Biochemist: The target is a DUF4258 domain-containing protein from Chloroflexota.

Target sequence: MSANLVITDHARQRMARRNVSKQQLSFILEHGEETHCAGARLVHLRRKDIPEPLRRVDKFARLEGVTVVLSSDSPTVMTVWRNRRHGLRRIRDKPRYSC

Starting nanobody, numbered sequentially: EVQLVESGGGQVETGGSLRLSCQASGSTINFSRMAWFRQRPGKEREFVATIRAANGHTTYGSSVKGRFTISRDNAKSTVYLQMNSLKPEDTAVYYCYAYRLFRVSWGQGTQVTVSS

Predicted starting complex, target first:
């Protein structure tokens, strides 16, 4: 069974506000580290997940720290988060996603 | 259209081991992510393990970490799930999952039954 990945209206709005294009979303989904916590799948892009030639290209470098939240039971992008670049400003709440 | 076919399921005693295989066929063999999910009786489908094609990095659900190992063989378009120290609560239908370029694919599932 195959299906297209659905991007919710909420996720599209979040992407627009954070200046994340569909191409950049695809990049995060291709390269990011996936973790699974409490009914959510998280794909988080770390600097080391970005192929070295692309780390110097702003279009991709600026995606460091972006997290895509996927539904655990359907092929759906639920929302997108942006952490501060290079910072440890994971103020709280992050432990609940670090299973 | 890509088809995923799981195999290796069956019945095994508590403490035993099984190895599941998932063979991809169709027009593409270069998935960016492959994973295993399972659905226990009366429960929602849940995440088991994932592997990234680019670097082989793996992540596991907390209930299987340390007991299950996901791996892949790019030359054969196959992903594996080695399940050790099996428990009755591991009884489920196990589904293979693959992702590429906004397309997701699911297998039909293979039954694993762990008897007491």
């Amino acid at each position: 069974m195959s299906a297209n990945l659905v991007i919710t209206d909420h996720a599209r709005q979040r992407m627009a506000r954070r200046n994340v294009s569909k191409q950049q979303l695809s990049f995060i989904l291709e390269h990011g580290e996936e973790t699974h916590c409490a009914g959510a799948r998280l794909v988080h892009l770390r600097r080391k997940d970005i192929p070295e030639p692309l780390r110097r290209v702003d279009k991709f470098a600026r995606l460091e720290g972006v997290t895509v939240v996927l539904s655990s039971d359907s092929p759906t992008v639920m929302t997108v988060w942006r952490n501060r670049r290079h910072g440890l400003r994971r103020i709280r709440d992050k432990p609940r996603y670090s299973c | 259209e890509v088809q995923l076919v799981e195999s290796g399921g069956g019945q095994v005693e508590t403490g035993g081991s099984l190895r599941l295989s998932c063979q991809a066929s169709g027009s593409t063999i270069n998935f960016s992510r492959m994973a295993w999910f399972r659905q226990r009786p009366g429960k929602e489908r849940e995440f088991v393990a994932t592997i990234r094609a680019a670097n082989g990095h793996t992540t596991y659900g907390s209930s299987v970490k340390g007991r299950f190992t996901i791996s892949r063989d790019n030359a054969k378009s196959t992903v594996y799930l080695q399940m050790n120290s099996l428990k009755p609560e591991d009884t489920a239908v196990y589904y293979c999952y693959a992702y590429r370029l906004f397309r997701v694919s699911w297998g039909q599932g293979t039954q694993v039954t762990v008897s007491s």

Structural biologist: Every structure and binding outcome here is a computer prediction, not a measurement.

Biochemist: What happens with tyrosine 97 to lysine and serine 105 to isoleucine, in the nanobody's CDR3?

Structural biologist: Tyr97 hydrogen-bonds to target Arg41, and Ser105 to target Ser2. The mutant comes out far behind in the prediction. It has no reliable pose, and the changes can't be judged separately.

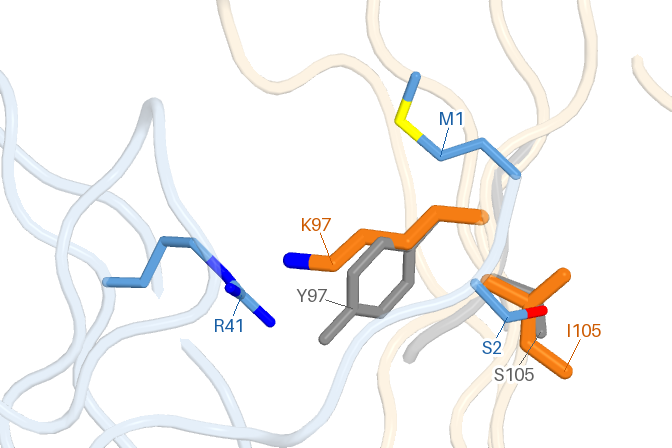
Tyrosine 97 to lysine and serine 105 to isoleucine, overlaid on the parent's pose near Ser2 and Arg41, with old side chains gray, new ones orange and target residues blue. Only one of the repeated predictions is pictured each time, with dashes for its possible hydrogen bonds; the text goes by what most predictions agree on, which may be fewer bonds.

Biochemist: And arginine 100 to proline with phenylalanine 102 to glutamine?

Structural biologist: In CDR3, Arg100 grazes target Glu30. Phe102 pairs backbones with target Leu5 and rests against Leu5, Lys22, Leu25 and Ser26. Predicted affinity decreases sharply, leaving no trustworthy pose. Glutamine may be too polar there, or proline may distort the loop.

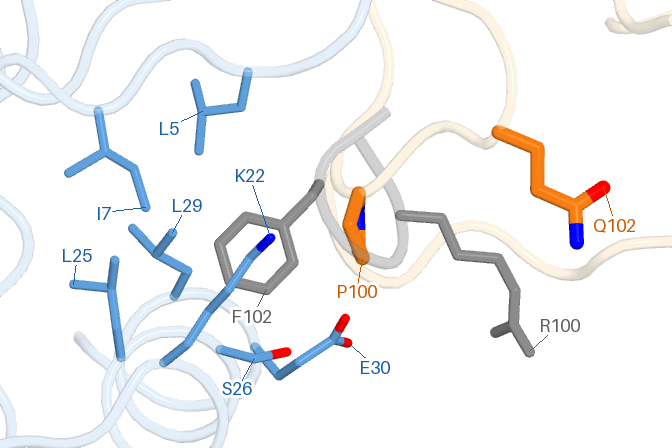
Arginine 100 to proline and phenylalanine 102 to glutamine, overlaid on the parent's pose near target Leu5, Leu25 and Glu30.

Biochemist: What about threonine 50 to isoleucine with phenylalanine 102 to proline?

Structural biologist: Thr50, in CDR2, lies against target Glu34, and Phe102 sits as before. The calculation disfavors this mutant and finds no dependable pose. Proline lacks an amide hydrogen, which could spoil the backbone pairing.

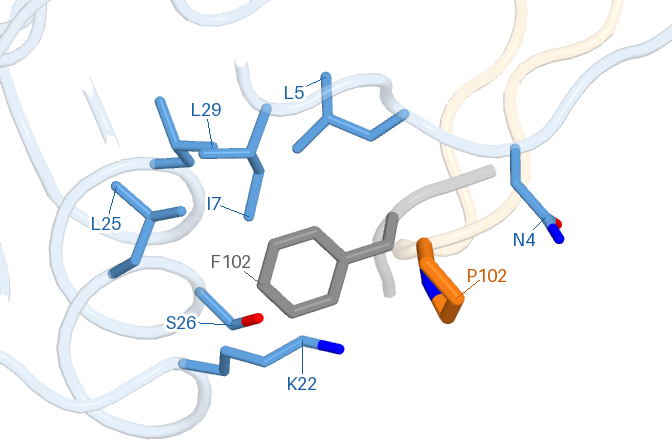
Phenylalanine 102 to proline, near target Leu5, Lys22 and Leu25.

Biochemist: Methionine 34 to threonine, with phenylalanine 102 to leucine?

Structural biologist: Met34, in CDR1, has no lasting target contact, unlike Phe102. This is a better predicted binder and becomes the parent. Thr34 also makes no steady contact, while Leu102 keeps the backbone bond and packs against target Lys22, Leu25 and Ser26. Framework Phe47 gains contacts with target Arg41 and Ser72. A smaller hydrophobe may fit better, though either change could be responsible.

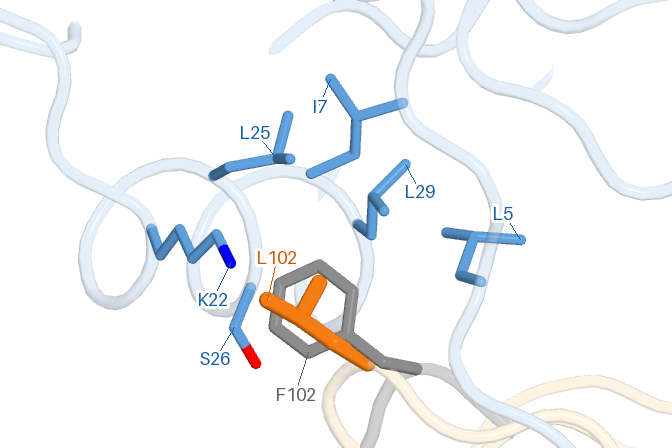
Phenylalanine 102 to leucine, near target Leu5, Lys22, Leu25 and Ser26.

Biochemist: How does arginine 52 to histidine fare?

Structural biologist: Arg52, in CDR2, hydrogen-bonds to the backbone of target Glu30 and His31 and leans on His31. Predicted affinity is essentially unchanged, so the parent stays. Histidine keeps only the Glu30 bond, suggesting the His31 contacts are dispensable.

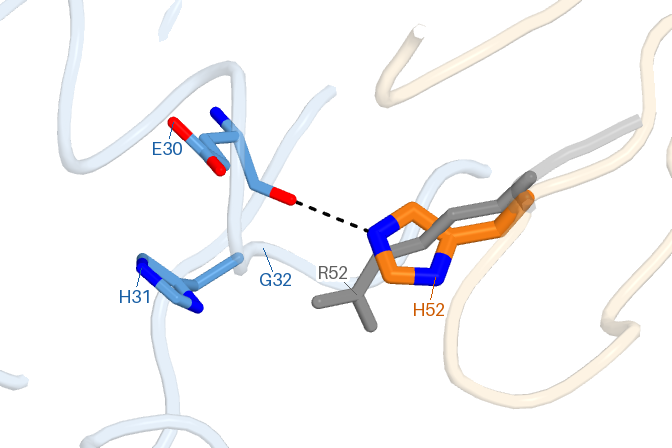
Arginine 52 to histidine, beside target Glu30, His31 and Gly32.

Biochemist: Arginine 33 to lysine and arginine 103 to proline?

Structural biologist: CDR1's Arg33 bonds to the backbone of target Leu29 and Gly32 and forms a salt bridge with Glu34. CDR3's Arg103 touches target Ala3 and hydrogen-bonds to Asn4. The mutant falls far behind in the prediction, with no credible pose. Lysine may not reproduce arginine's branching hydrogen bonds, or proline may disrupt CDR3.

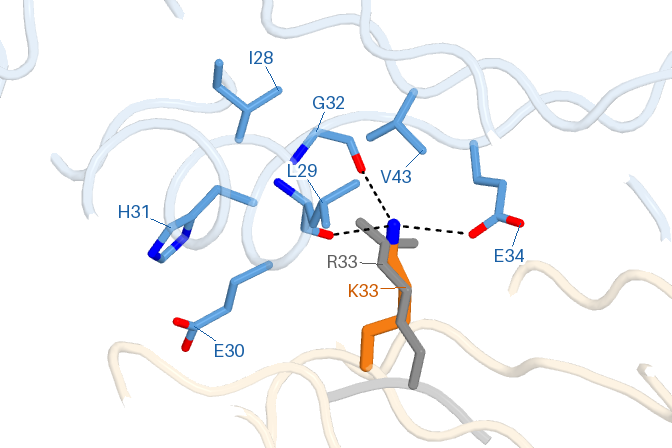
Arginine 33 to lysine, near target Leu29, Gly32 and Glu34.

Biochemist: Tyrosine 97 to lysine with tyrosine 99 to phenylalanine?

Structural biologist: In this parent, Tyr97 just brushes target Pro75, and Tyr99, also in CDR3, rests on target Leu5. The calculation strongly disfavors the pair. No reliable pose emerges, and those modest contacts don't explain the loss.

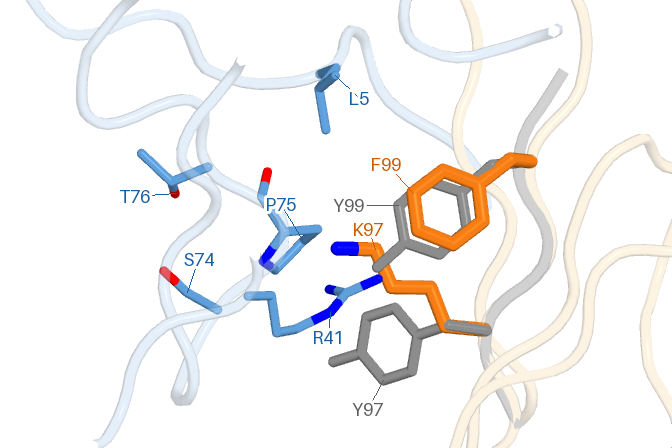
Tyrosine 97 to lysine and tyrosine 99 to phenylalanine, overlaid on the parent's pose near target Leu5, Arg41 and Pro75.

Biochemist: And histidine 57 to lysine?

Structural biologist: His57, in CDR2, lies against target Glu33 and bonds to the Glu34 backbone. The prediction is about level, and the parent is kept. Lysine forms a salt bridge with Glu33, perhaps merely offsetting the lost contacts.

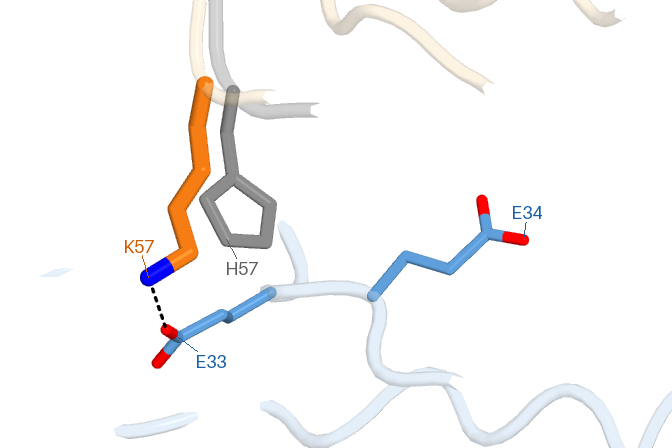
Histidine 57 to lysine, beside target Glu33 and Glu34.

Biochemist: What does serine 105 to tyrosine do?

Structural biologist: Ser105 hydrogen-bonds to target Ser2. Predicted affinity increases, making this the new parent. Tyrosine packs against Ser2, and the nanobody's Arg103 picks up a hydrogen bond to it. The ring probably covers more of the target's N-terminal strand.

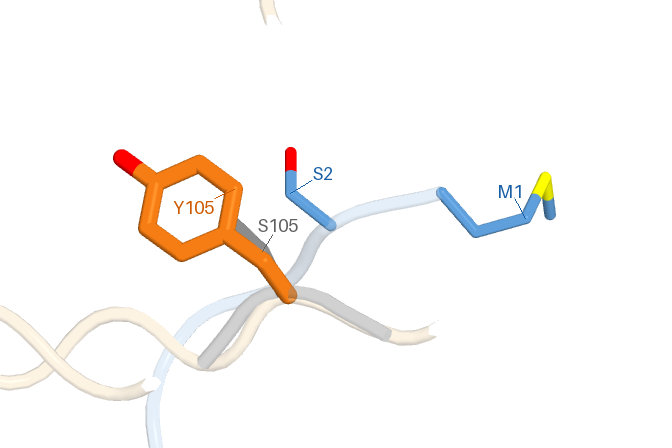
Serine 105 to tyrosine, beside target Met1 and Ser2.

Biochemist: Arginine 52 to threonine with tyrosine 105 to isoleucine?

Structural biologist: Arg52 holds target Glu30 and His31 and now forms a salt bridge with Glu33, while Tyr105 covers Ser2. This is a much poorer predicted binder. Thr52 loses steady contact, Ile105 only skims target Met1 and Ser2, and the nanobody's Ser32 and Arg100 lose their bonds to Glu30. Losing the ring may matter, but it isn't isolated.

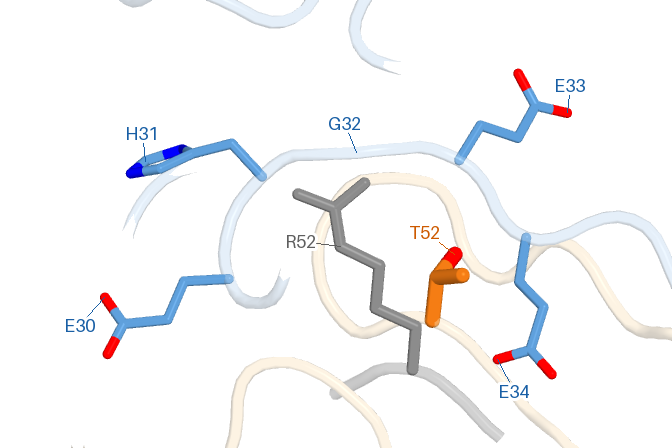
Arginine 52 to threonine, near target Glu30, His31 and Glu33.

Biochemist: Threonine 50 to tyrosine and threonine 59 to asparagine, both in CDR2?

Structural biologist: Thr50 rests on target Glu34. Thr59 bonds to that residue's backbone and touches target Thr35 and His36. Predicted affinity decreases steeply. Tyr50 adds hydrogen bonds to Glu33 and the Glu34 backbone, but Asn59 hardly reaches the strand and the nanobody's Val104 leaves target Leu5. The new bonds may not repay the lost packing.

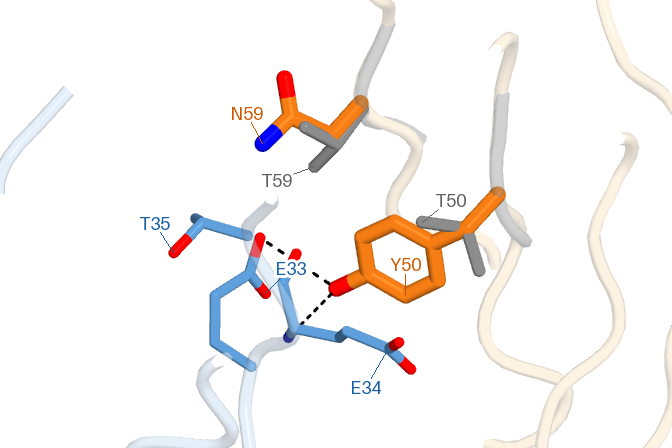
Threonine 50 to tyrosine and threonine 59 to asparagine, with the parent overlaid on the new pose near target Glu33, Glu34 and Thr35.

Biochemist: Leucine 101 to aspartate with leucine 102 to asparagine?

Structural biologist: Leu101, in CDR3, packs on target Glu30 and bonds to it through its own backbone. Leu102 lies against target Lys22, Leu25 and Ser26. The mutant is heavily disfavored by the calculation. Asn102 keeps the Leu5 backbone bond but loses the packing, and Asp101 only grazes Ser26 and Glu30. This helix probably prefers nonpolar partners, and Glu30 may repel aspartate.

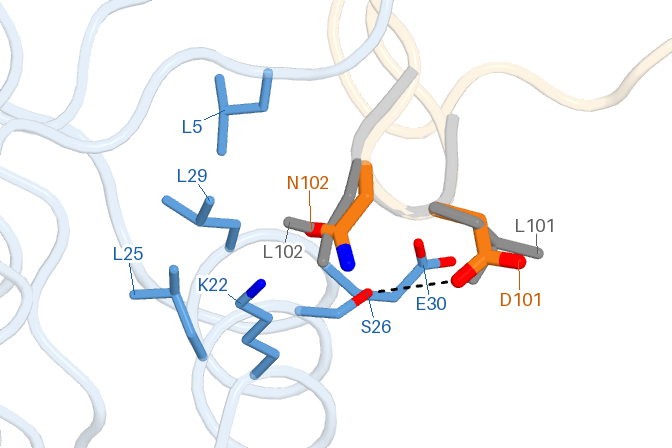
Leucine 101 to aspartate and leucine 102 to asparagine, near target Leu25, Ser26 and Glu30.

Biochemist: What about arginine 52 to threonine with tyrosine 97 to lysine?

Structural biologist: Arg52 engages target Glu30, His31 and Glu33, and Tyr97 rests on target Pro75. The mutant comes out ahead in the prediction and becomes the parent. The pose shifts: Thr52 has no steady contact, and Lys97 forms a salt bridge with target Glu34 despite the positive Arg41 nearby. The nanobody's Arg33 leaves Glu34 and bonds to the His31 backbone. Both changes appeared in poorer predicted binders, so context seems decisive. Perhaps shortening residue 52 permits a pose where lysine reaches Glu34.

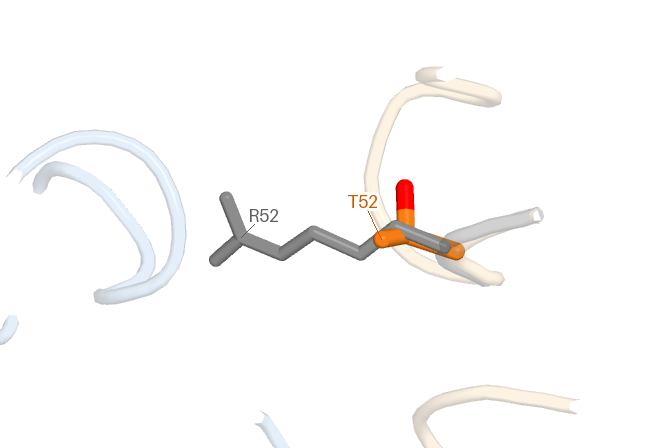
Arginine 52 to threonine, with the parent overlaid on the new pose and no target residue close enough to draw.

Biochemist: Serine 32 to threonine and tyrosine 99 to aspartate?

Structural biologist: Ser32, in CDR1, touches target Glu30 and His31. Tyr99 now nestles among target Leu5, Leu29, Glu30, Glu34 and Leu70, hydrogen-bonding to Glu34. Predicted affinity decreases greatly. The pose moves again, Thr32 keeps only Glu30, and Asp99 pairs with target Arg41. That salt bridge probably can't replace a ring among leucines.

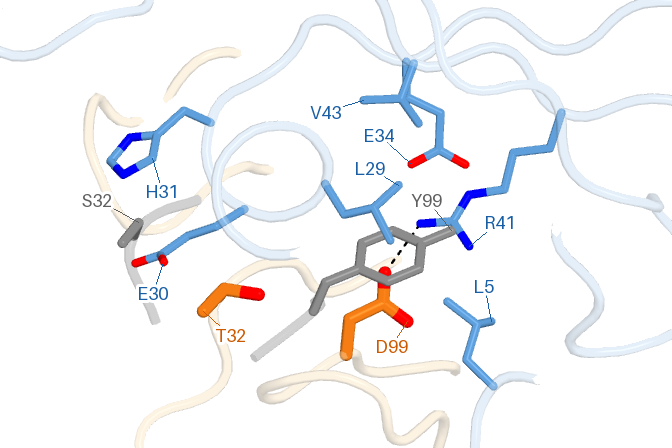
Serine 32 to threonine and tyrosine 99 to aspartate, near target Leu5, Leu29, Glu30 and Arg41.

Biochemist: Serine 32 to phenylalanine with leucine 101 to proline?

Structural biologist: Ser32 sits against target Glu30 and His31, and Leu101's backbone bonds to target Ser26 and Glu30. This is a far poorer predicted binder, without a dependable pose. Phenylalanine may crowd the helix, or proline may remove a needed hydrogen-bond donor.

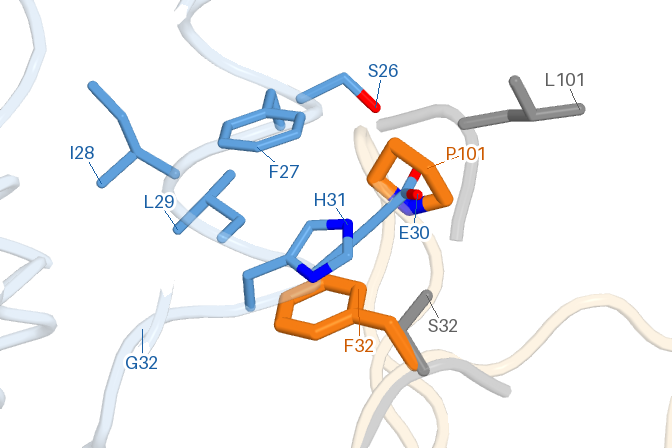
Serine 32 to phenylalanine and leucine 101 to proline, overlaid on the parent's pose near target Ser26, Glu30 and His31.

Biochemist: Serine 32 to arginine with arginine 103 to glutamate?

Structural biologist: Ser32 is placed as before, while Arg103 bonds to target Ser2 and Asn4 and lies along Ala3 and Asn4. The mutant lands well behind in the prediction, with no reliable pose. Arginine may be too bulky at 32, or glutamate unable to replace the bonds at 103.

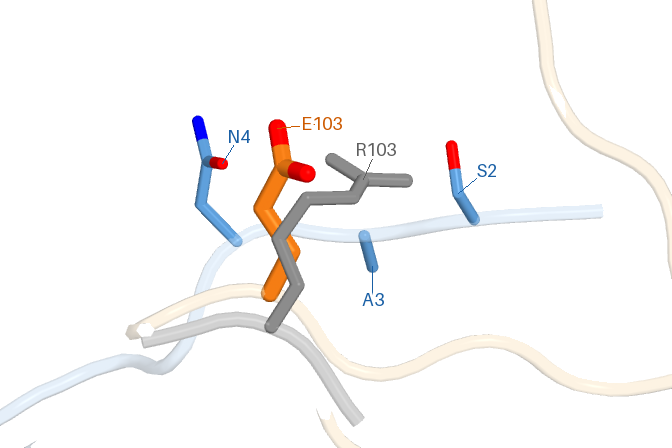
Arginine 103 to glutamate, beside target Ser2, Ala3 and Asn4.

Biochemist: Which design is best overall, and what does this target want?

Structural biologist: The best carries methionine 34 to threonine, arginine 52 to threonine, tyrosine 97 to lysine, phenylalanine 102 to leucine and serine 105 to tyrosine. It is a far better predicted binder than the start, with a confidently modelled interface.

Its sequence: EVQLVESGGGQVETGGSLRLSCQASGSTINFSRTAWFRQRPGKEREFVATITAANGHTTYGSSVKGRFTISRDNAKSTVYLQMNSLKPEDTAVYYCKAYRLLRVYWGQGTQVTVSS

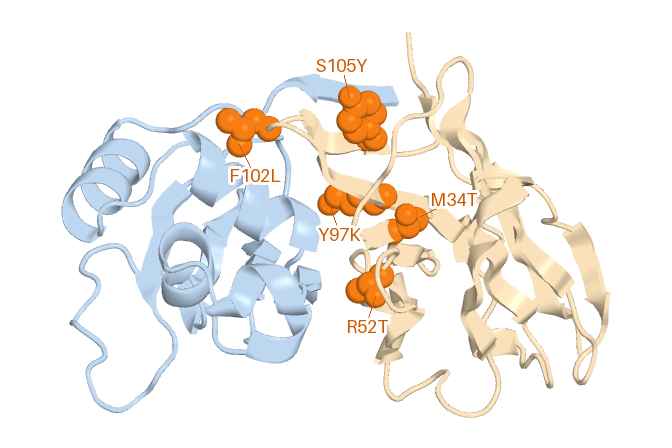
The final complex, with the target pale blue, the nanobody pale orange and changed side chains as orange spheres.

The predictions favor an interface led by CDR3, where the backbones of Leu102, Val104 and neighboring framework Trp106 pair with target Leu5, Ala3 and Met1. They favor a hydrophobe at 102 against the target's helix, hydrogen-bonding Arg103 along its first strand, a tyrosine ring at 105 over Ser2, and another at 99 among its leucines. Lys97 suits target Glu34 in the shifted pose that comes with Thr52. Nearby, small Ser32 and hydrogen-bonding Arg33 hold the end of the helix, while Thr59 rests on target Glu33.

The calculations disfavor mutants with proline at 100 to 103, polar replacements at 101 and 102, acids at 99 or 103, isoleucine at 105, or larger residues at 32 and 50. All of those come in paired changes, so each warning is tentative.